# Replacements in a minibinder against a Tox-PL domain-containing protein

The target was a Tox-PL domain-containing protein from an unclassified Nonomuraea, possibly a single domain of it.

Target sequence: MYGTLPGKMAAYPAKIVGYPYNNNELVNINDNDAGLIGRTMGRIRRFIDRGQPTLLPAKSANLPWVGNVNALLRHWLPIHGYATQGGTHRFRVWDPQTGKFHFMTVNEVMTAGQGGAVISPDLRHFVMPREDL

Starting minibinder: SPSLPGEKGTDSTVLEVEAAGKKFTYAVFRPKKPVKRVIAYLFVDIKDGLLLEIEVPKDTSDEEAKEIAKAFLEKALQ

Computed backbone of the complex, before any changes:
């Protein structure tokens, strides 16, 4: 049994610990390199195919299903599913704030992750399993 | 719960647990195939940007997962 212990809101989400044998990896990407974005989304899909979710720290105000809310509010989005239609991928996410599931396009994932962390807010921060697991 | 044709991913359930006098919403994600030693993932939103992740055996019942989440939360909130 493993978990990320509470304490204080991390200034940088990379300090979130998944379990005692911590095999998670922080993958930080910008939104200026379509090739890198595509490869990263492919990694997320491969992990989902193995049954392994990816975590995205997200800014609540940037979520398409959340109305105008406090601009400082942030929370994690587990990305645990996807569907591919016509070469386009949509990711299934769980919103812990509402307890509901949603599908997001790649662009919506990238928008949600903008400002999701206090440090390096221009980067999107994905917490993924390691490739060798 | 929304779905799309050809969707891939985990089986999921959203549950509620009470620990340390507070209510928490958590989700259980069960891989369709075992992932090495990790059989299910439990995610619990503790507060403001803090998420607890717990790994449990796939055959863990919802009731058992709730007790695991509760025990972990109570220890984490001490």
């Amino acid at each position: 049994m493993y978990g990320t212990l509470p304490g204080k809101m991390a200034a940088y989400p990379a300090k979130i610990v998944g379990y005692p044998y911590n095999n998670n990896e922080l993958v930080n990407i910008n939104d200026n390199d379509a090739g890198l974005i595509g490869r990263t989304m492919g990694r997320i899909r491969r992990f989902i195919d193995r049954g392994q979710p990816t975590l995205l720290p997200a800014k609540s105000a940037n979520l398409p299903w959340v109305g105008n809310v406090n601009a400082l509010l942030r929370h994690w989005l587990p990305i645990h599913g996807y569907a591919t239609q016509g070469g386009t991928h949509r990711f299934r996410v769980w919103d812990p704030q509402t307890g509901k599931f949603h599908f997001m396009t790649v662009n919506e994932v990238m928008t949600a992750g903008q400002g999701g962390a206090v440090i390096s807010p221009d980067l999107r921060h994905f917490v993924m399993p390691r490739e060798d697991l | 719960s929304p779905s799309l044709p050809g969707e891939k991913g985990t089986d999921s359930t959203v549950l509620e647990v009470e620990a340390a006098g507070k209510k928490f919403t958590y989700a259980v994600f069960r891989p369709k195939k075992p992932v090495k030693r990790v059989i299910a993932y439990l995610f619990v939103d503790i507060k403001d940007g803090l998420l607890l992740e717990i790994e449990v055996p796939k055959d863990t019942s919802d009731e058992e997962a709730k007790e695991i989440a509760k025990a972990f939360l109570e220890k984490a909130l001490q």

All structures and binding outcomes described here were predicted by computation, and none was measured in an assay.

## Trial 1: G9S and V14E

With G9S and V14E, the binder was predicted to bind more weakly than the starting design, which remained the parent. In a binder loop, S9 packed against target H80, which glycine had only grazed. On the first strand, V14 had rested on target W94 and F101, whereas glutamate left them for target G99. Putting a charge beside these aromatic rings was the likelier cost, though the two replacements were not separated.

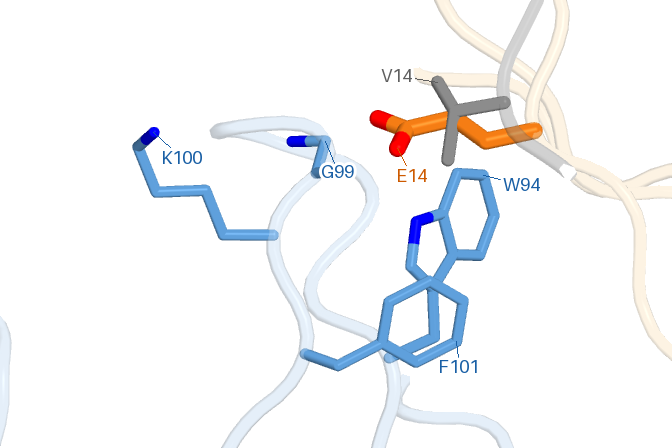
Binder V14E near target W94, G99 and F101, with the old side chain gray, the new one orange and target residues blue. Dashes in these pictures mark polar contacts in a single prediction; the discussion ignores those that don't recur across predictions.

## Trial 2: S1A and Y41I

S1A with Y41I made the modelled interaction much weaker, and both were dropped. The variant could not be placed reliably on the target. In the parent, the binder's terminal S1 had hydrogen-bonded to target R92, and Y41, on the third strand, had lain against target Q52 and P53. The pair removed both a hydroxyl and an aromatic ring, and either loss could have mattered.

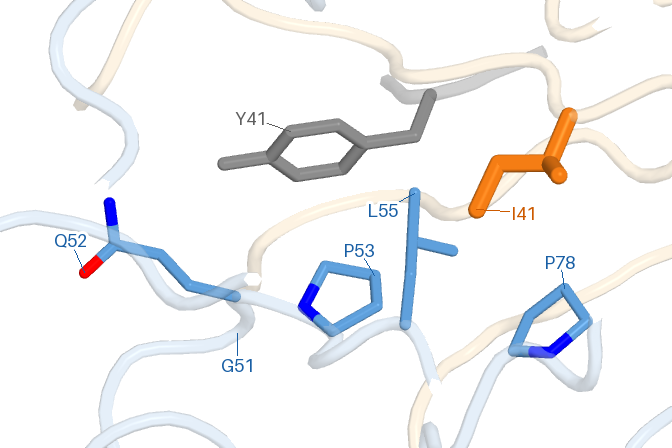
Binder Y41I, overlaid on the parent's pose, near target Q52, P53 and L55.

## Trial 3: P2L and F43N

The variant carrying P2L and F43N was predicted to bind far more weakly and was set aside. Its position on the target was uncertain. Binder P2 had packed against target F101 and F103, with a backbone hydrogen bond to R92. Binder F43, on the third strand, had covered target P53, L55, P78 and W94, a nonpolar patch that a small, polar asparagine would probably fill poorly.

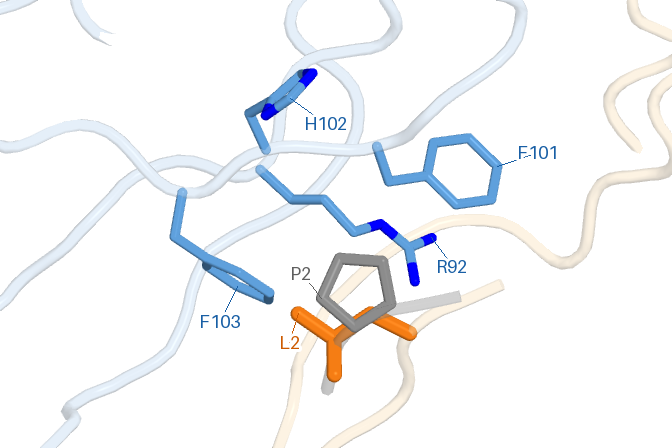
Binder P2L near target R92, F101 and F103.

## Trial 4: G9S and D45G

G9S together with D45G strengthened the modelled interaction, and this variant became the parent. Binder S9 again packed against target H80. On the third strand, glycine gave up most of the contact that D45 had made with target P96, but the binder shifted and its L51 reached that proline. The gain could have come from the serine, the removal of aspartate, or both.

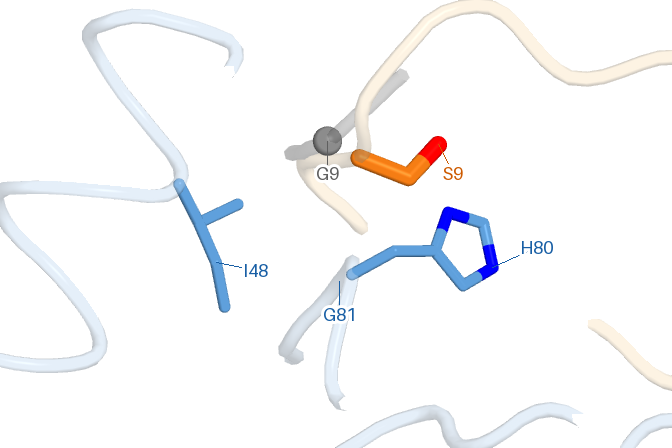
Binder G9S near target I48, H80 and G81.

## Trial 5: K33S and E53D

Predicted binding was much weaker with K33S and E53D, so neither was kept. No dependable arrangement of the complex emerged. Binder K33, in a loop, had only brushed target D49, and E53, on the fourth strand, had only brushed target M9, I16, N24 and L55. Such faint contacts did not explain so large an effect.

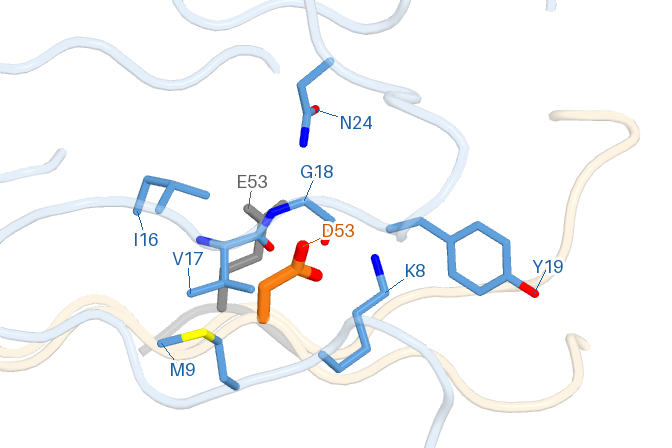
Binder E53D, overlaid on the parent's pose, near target M9, I16 and N24.

## Trial 6: E55I

The E55I variant was predicted to bind much more tightly and became the new parent. On the binder's fourth strand, glutamate had hardly touched target Y19, N23 and N24. Isoleucine packed against target P13 and made a backbone-to-backbone hydrogen bond with it, while binder I54 and F72 gained contact with target A14.

Isoleucine is nonpolar and branched at its beta carbon, a shape that favors extended strands. It probably helped this binder strand settle alongside the target strand beginning at A14, which would explain how one side chain could bring in backbone bonding and neighboring contacts.

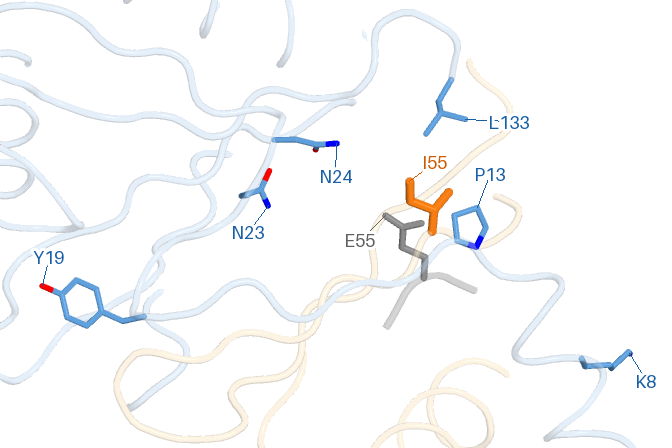
Binder E55I near target P13, Y19, N23 and N24.

## Trial 7: S9G

Restoring glycine with S9G left the modelled interaction far weaker, and serine stayed. The binder loop lost its packing against target H80 at this position, and binder L4 lost contact with target R90. This trial isolated the value of S9 in the current parent. Serine probably helped by touching the histidine and by making the loop less flexible than glycine did.

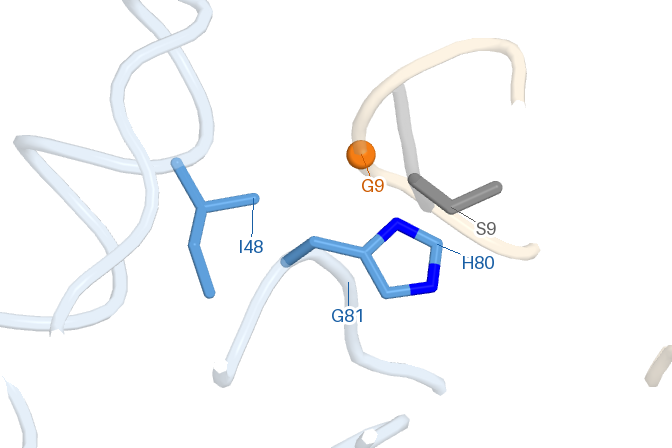
Binder S9G near target I48, H80 and G81.

## Trial 8: P2E

P2E left predicted binding essentially unchanged, and the parent was retained. Glutamate kept the backbone hydrogen bond to target R92 and the packing against F103, while giving up F101. The proline ring therefore seemed dispensable. That made F43N the stronger suspect in trial 3, although leucine at binder position 2 had not been tested alone.

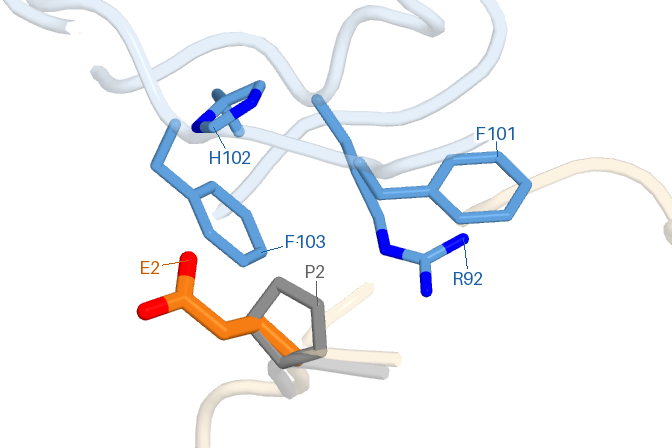
Binder P2E near target R92, F101 and F103.

## Trial 9: F29L and E53W

With F29L and E53W, the modelled interaction got weaker, and the pair was discarded. Binder F29, on the second strand, had spanned target P53, P78, H80, W94 and F101; leucine reached only P53 and H80. Binder E53 by now lay against target K15, forming a salt bridge and backbone hydrogen bonding. Tryptophan lost these and contacted target M9 and L55 as the binder shifted. Either the reduced aromatic coverage or the broken pairing could have been responsible.

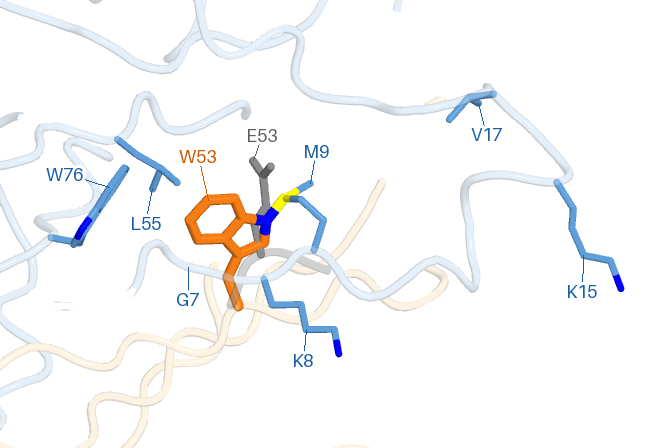
Binder E53W near target M9, K15 and L55.

## Trial 10: F43V

On its own, F43V was predicted to bind much more weakly, so phenylalanine was kept. Valine touched target P78 and W94 but no longer reached P53 or L55. The binder shifted, its F29 leaving target F101 and its F72 leaving target A14. Since valine is also hydrophobic, the patch appeared to need the size and flat shape of the ring, consistent with the asparagine variant in trial 3.

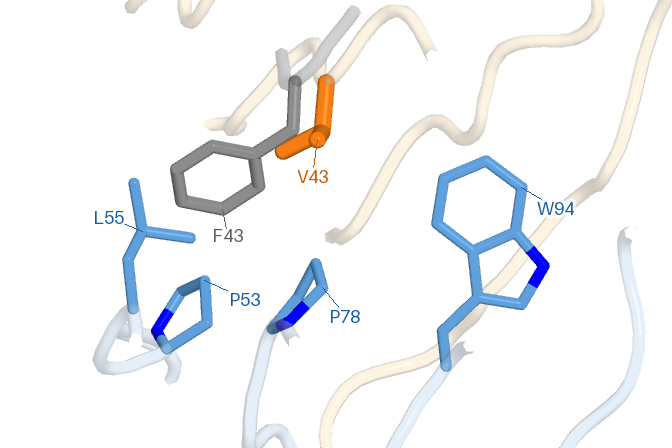
Binder F43V near target P53, L55, P78 and W94.

## Trial 11: Y41K

Y41K greatly weakened the modelled interaction and was not carried forward. The variant had no reliable placement on the target. In the parent, binder Y41 had packed against target Q52 and P53 and hydrogen-bonded to Q52. Lysine can donate hydrogen bonds but, like the isoleucine in trial 2, has no ring, suggesting that the broad aromatic face mattered here.

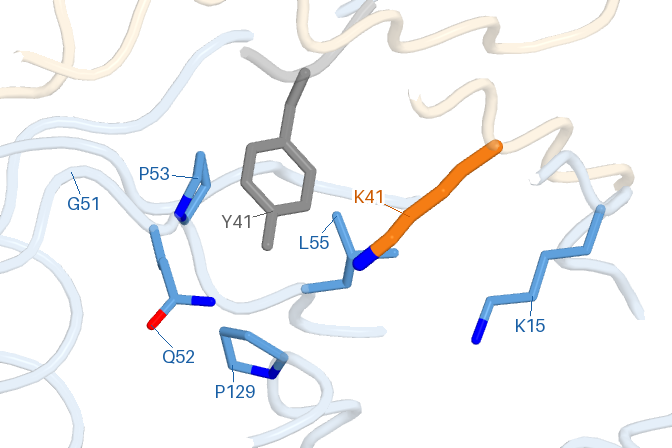
Binder Y41K, overlaid on the parent's pose, near target Q52, P53 and L55.

## Trial 12: S12D and E67W

The combination of S12D and E67W was predicted to bind far more weakly, leaving the parent in place. On the binder's first strand, D12 still packed against target F101 and gained a salt bridge to R92, but binder S1 and P2 lost their hydrogen bonds to that arginine. In the binder helix, W67 made no lasting contact where glutamate had touched target Y2. The salt bridge may have displaced the arginine's earlier partners, though the tryptophan could also have done harm.

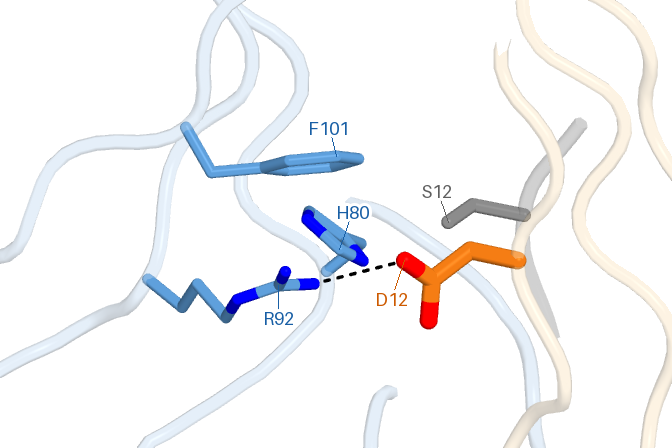
Binder S12D near target H80, R92 and F101.

## Trial 13: I54W and A71Y

Introducing I54W and A71Y made predicted binding much weaker, and neither was adopted. Binder I54, on the fourth strand, had packed against target A14, whereas tryptophan contacted V17. In the helix, A71 had touched target M9, but tyrosine found no steady partner. Binder S1 and Y41 also lost hydrogen bonds to the target. One or both rings were probably too bulky for this part of the interface.

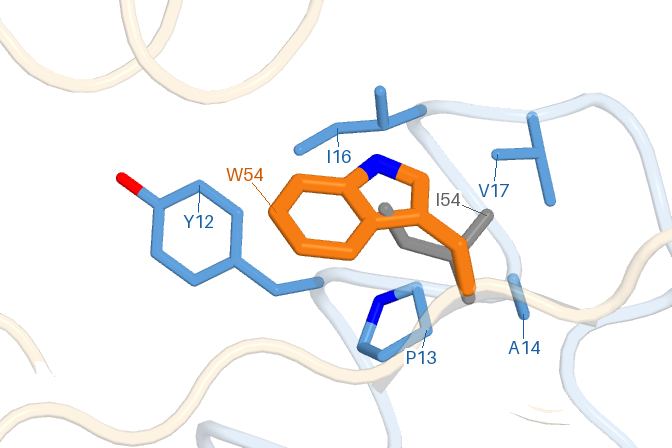
Binder I54W near target A14, I16 and V17.

## Trial 14: Y26F and G49V

The modelled interaction became far weaker with Y26F and G49V, and the parent stood. On the binder's second strand, either ring at position 26 only skimmed target W94. In a loop, V49 gained packing against target Y2 and a backbone hydrogen bond to W76. Elsewhere, however, binder L4, V14 and V35 lost target R90, W94 and R50, respectively. Glycine allows backbone angles that valine resists, so loop strain was one possible cause.

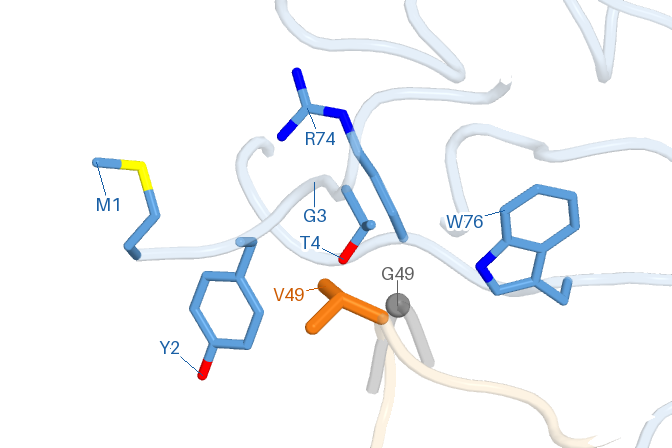
Binder G49V near target Y2, R74 and W76.

## Trial 15: S1A and G49S

A binder with S1A and G49S was predicted to bind more weakly and was dropped. Binder A1 lacked serine's hydrogen bond to target R92, while S49 made a backbone hydrogen bond to target W76. The cost could have lain in the missing hydroxyl or the loss of glycine. Because S1A caused no collapse here, Y41I looked the likelier source of trouble in trial 2, albeit in a different parent.

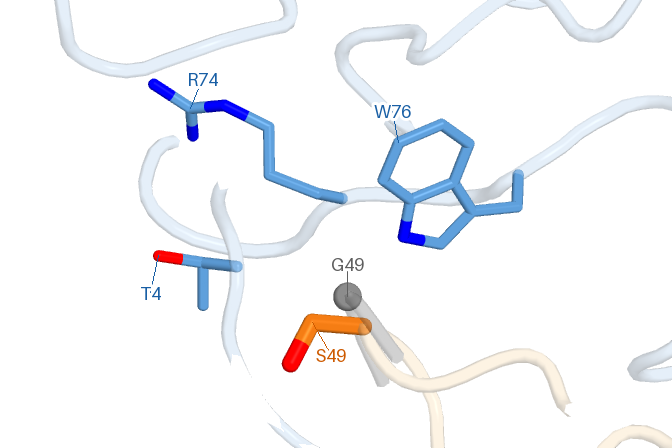
Binder G49S near target T4, R74 and W76.

## Trial 16: L4T

L4T weakened the modelled interaction, so leucine remained. In the binder's opening loop, L4 had packed against target A83, R90 and F103, while threonine merely grazed T84. Binder S1 and P2 also lost their hydrogen bonds to target R92. The longer, nonpolar leucine probably anchored this whole end of the chain.

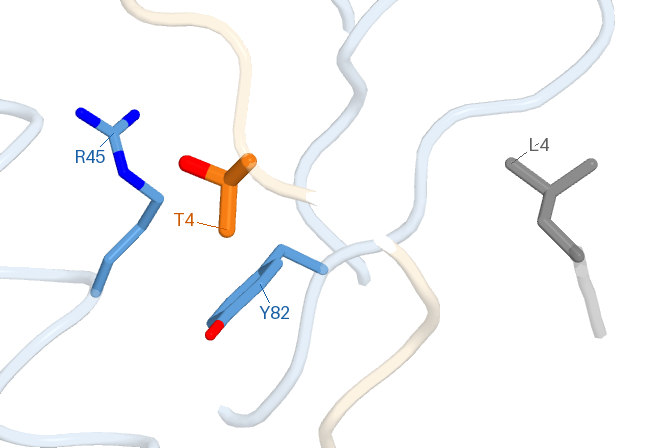
Binder L4T, with the parent overlaid on the new pose, shown with target R45 and Y82.

## Trial 17: G45E

With G45E, the binder was predicted to bind more tightly, and it became the parent. Glycine had scarcely touched target P96, whereas glutamate packed against P96 and H75 and hydrogen-bonded to H75. The original aspartate had carried the same charge but contacted only the proline. Glutamate's extra methylene probably supplied the reach to the histidine.

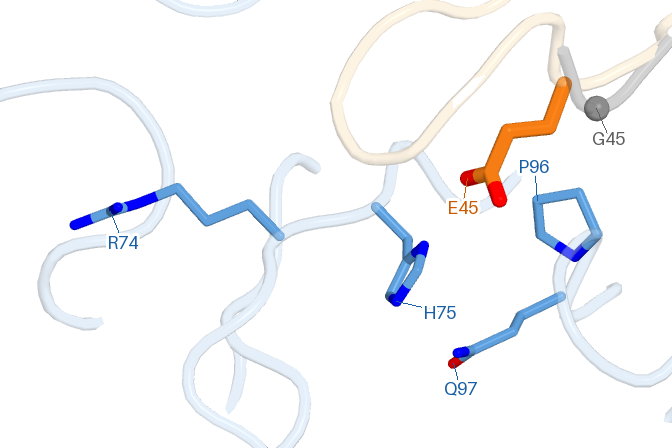
Binder G45E near target R74, H75 and P96.

## Trial 18: K8R

K8R made no appreciable difference to predicted binding, and lysine was retained. At this binder loop position, both residues packed against target Y82 and made the same backbone-to-backbone hydrogen bond with it. Elsewhere, binder P2 lost packing while binder R37 gained hydrogen bonds to the target. Either long, basic side chain seemed adequate.

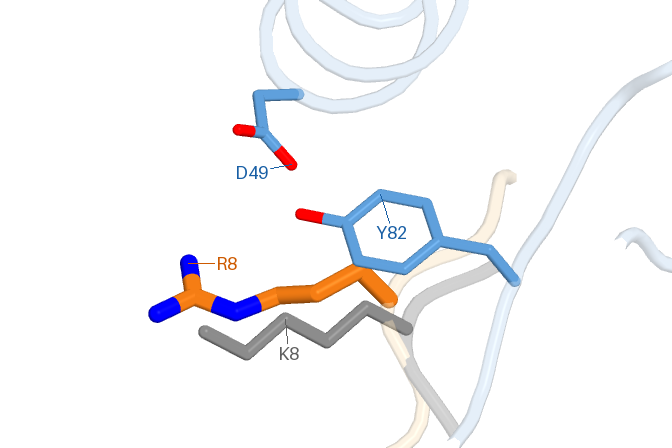
Binder K8R near target D49 and Y82.

## Trial 19: K8Y and G49Y

Together, K8Y and G49Y made the modelled interaction much weaker, and both were discarded. Binder Y8 contacted target I48 and lost the backbone pairing with Y82. Binder Y49 packed against target Y2, G3, R74 and H75, but the binder shifted and its P2 lost target R92, F101 and F103. The new packing apparently did not make up for dislodging the opening loop, though the blame could not be assigned to one replacement.

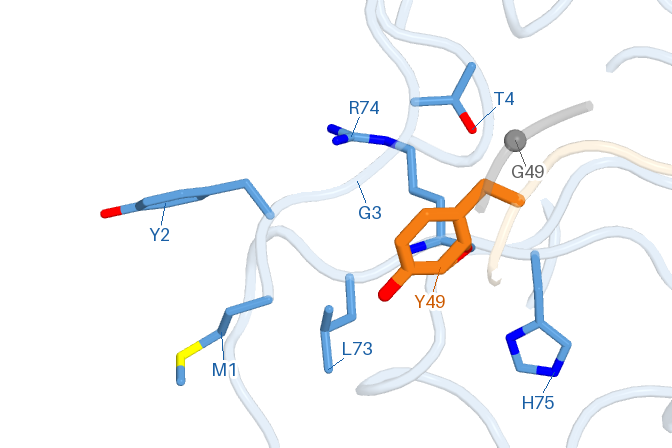
Binder G49Y near target Y2, G3, R74 and H75.

## The resulting design

The best design was the parent from trial 17, carrying G9S, D45E and E55I relative to the start. It was predicted to bind much more tightly than the starting design, and its interface was modelled with confidence.

Final sequence: SPSLPGEKSTDSTVLEVEAAGKKFTYAVFRPKKPVKRVIAYLFVEIKDGLLLEIIVPKDTSDEEAKEIAKAFLEKALQ

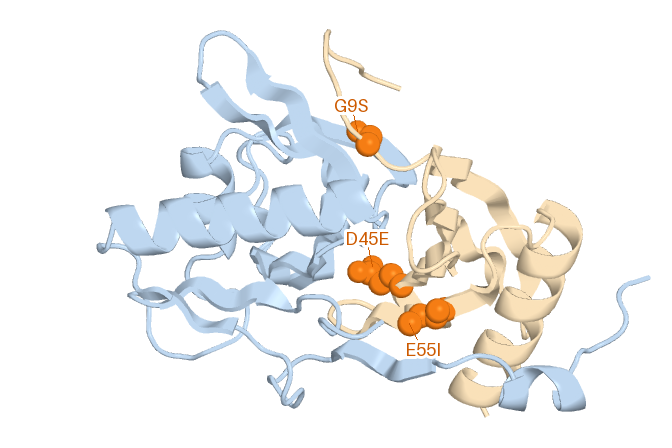
The whole final complex, with the target pale blue, the binder pale orange and side chains that differ from the start as orange spheres.

## What this target wants from a binder

The predictions favored aromatic side chains over the target patch formed by P53, L55, P78, W94 and F101. Binder F43 and Y41, the latter also bonding to target Q52, had the clearest support. Binder F29 and the nonpolar V14 covered the same region, but were replaced only in pairs.

They also favored backbone pairing between the binder's fourth strand and target P13, K15 and V17. Isoleucine at binder position 55 brought the largest predicted gain, while E53 supplied a salt bridge to target K15. Nearby, the binder helix lay against target M9 and Y12. Binder position 45 did best with glutamate, long enough to reach target H75.

In the binder's opening loop, the predictions favored leucine at position 4 against target A83, R90 and F103, and serine at position 9 against target H80. Position 2 tolerated glutamate and position 8 arginine, both preserving their backbone hydrogen bonds.

The predictions argued most clearly against removing the rings at binder positions 41 and 43, shortening L4, or returning position 9 to glycine. With less certainty, because the replacements came in pairs, they disfavored acidic residues at binder positions 12 and 14, bulky rings at 53, 54 and 71, and larger residues in place of G49. A new local contact often came with weaker predicted binding when established contacts were lost elsewhere.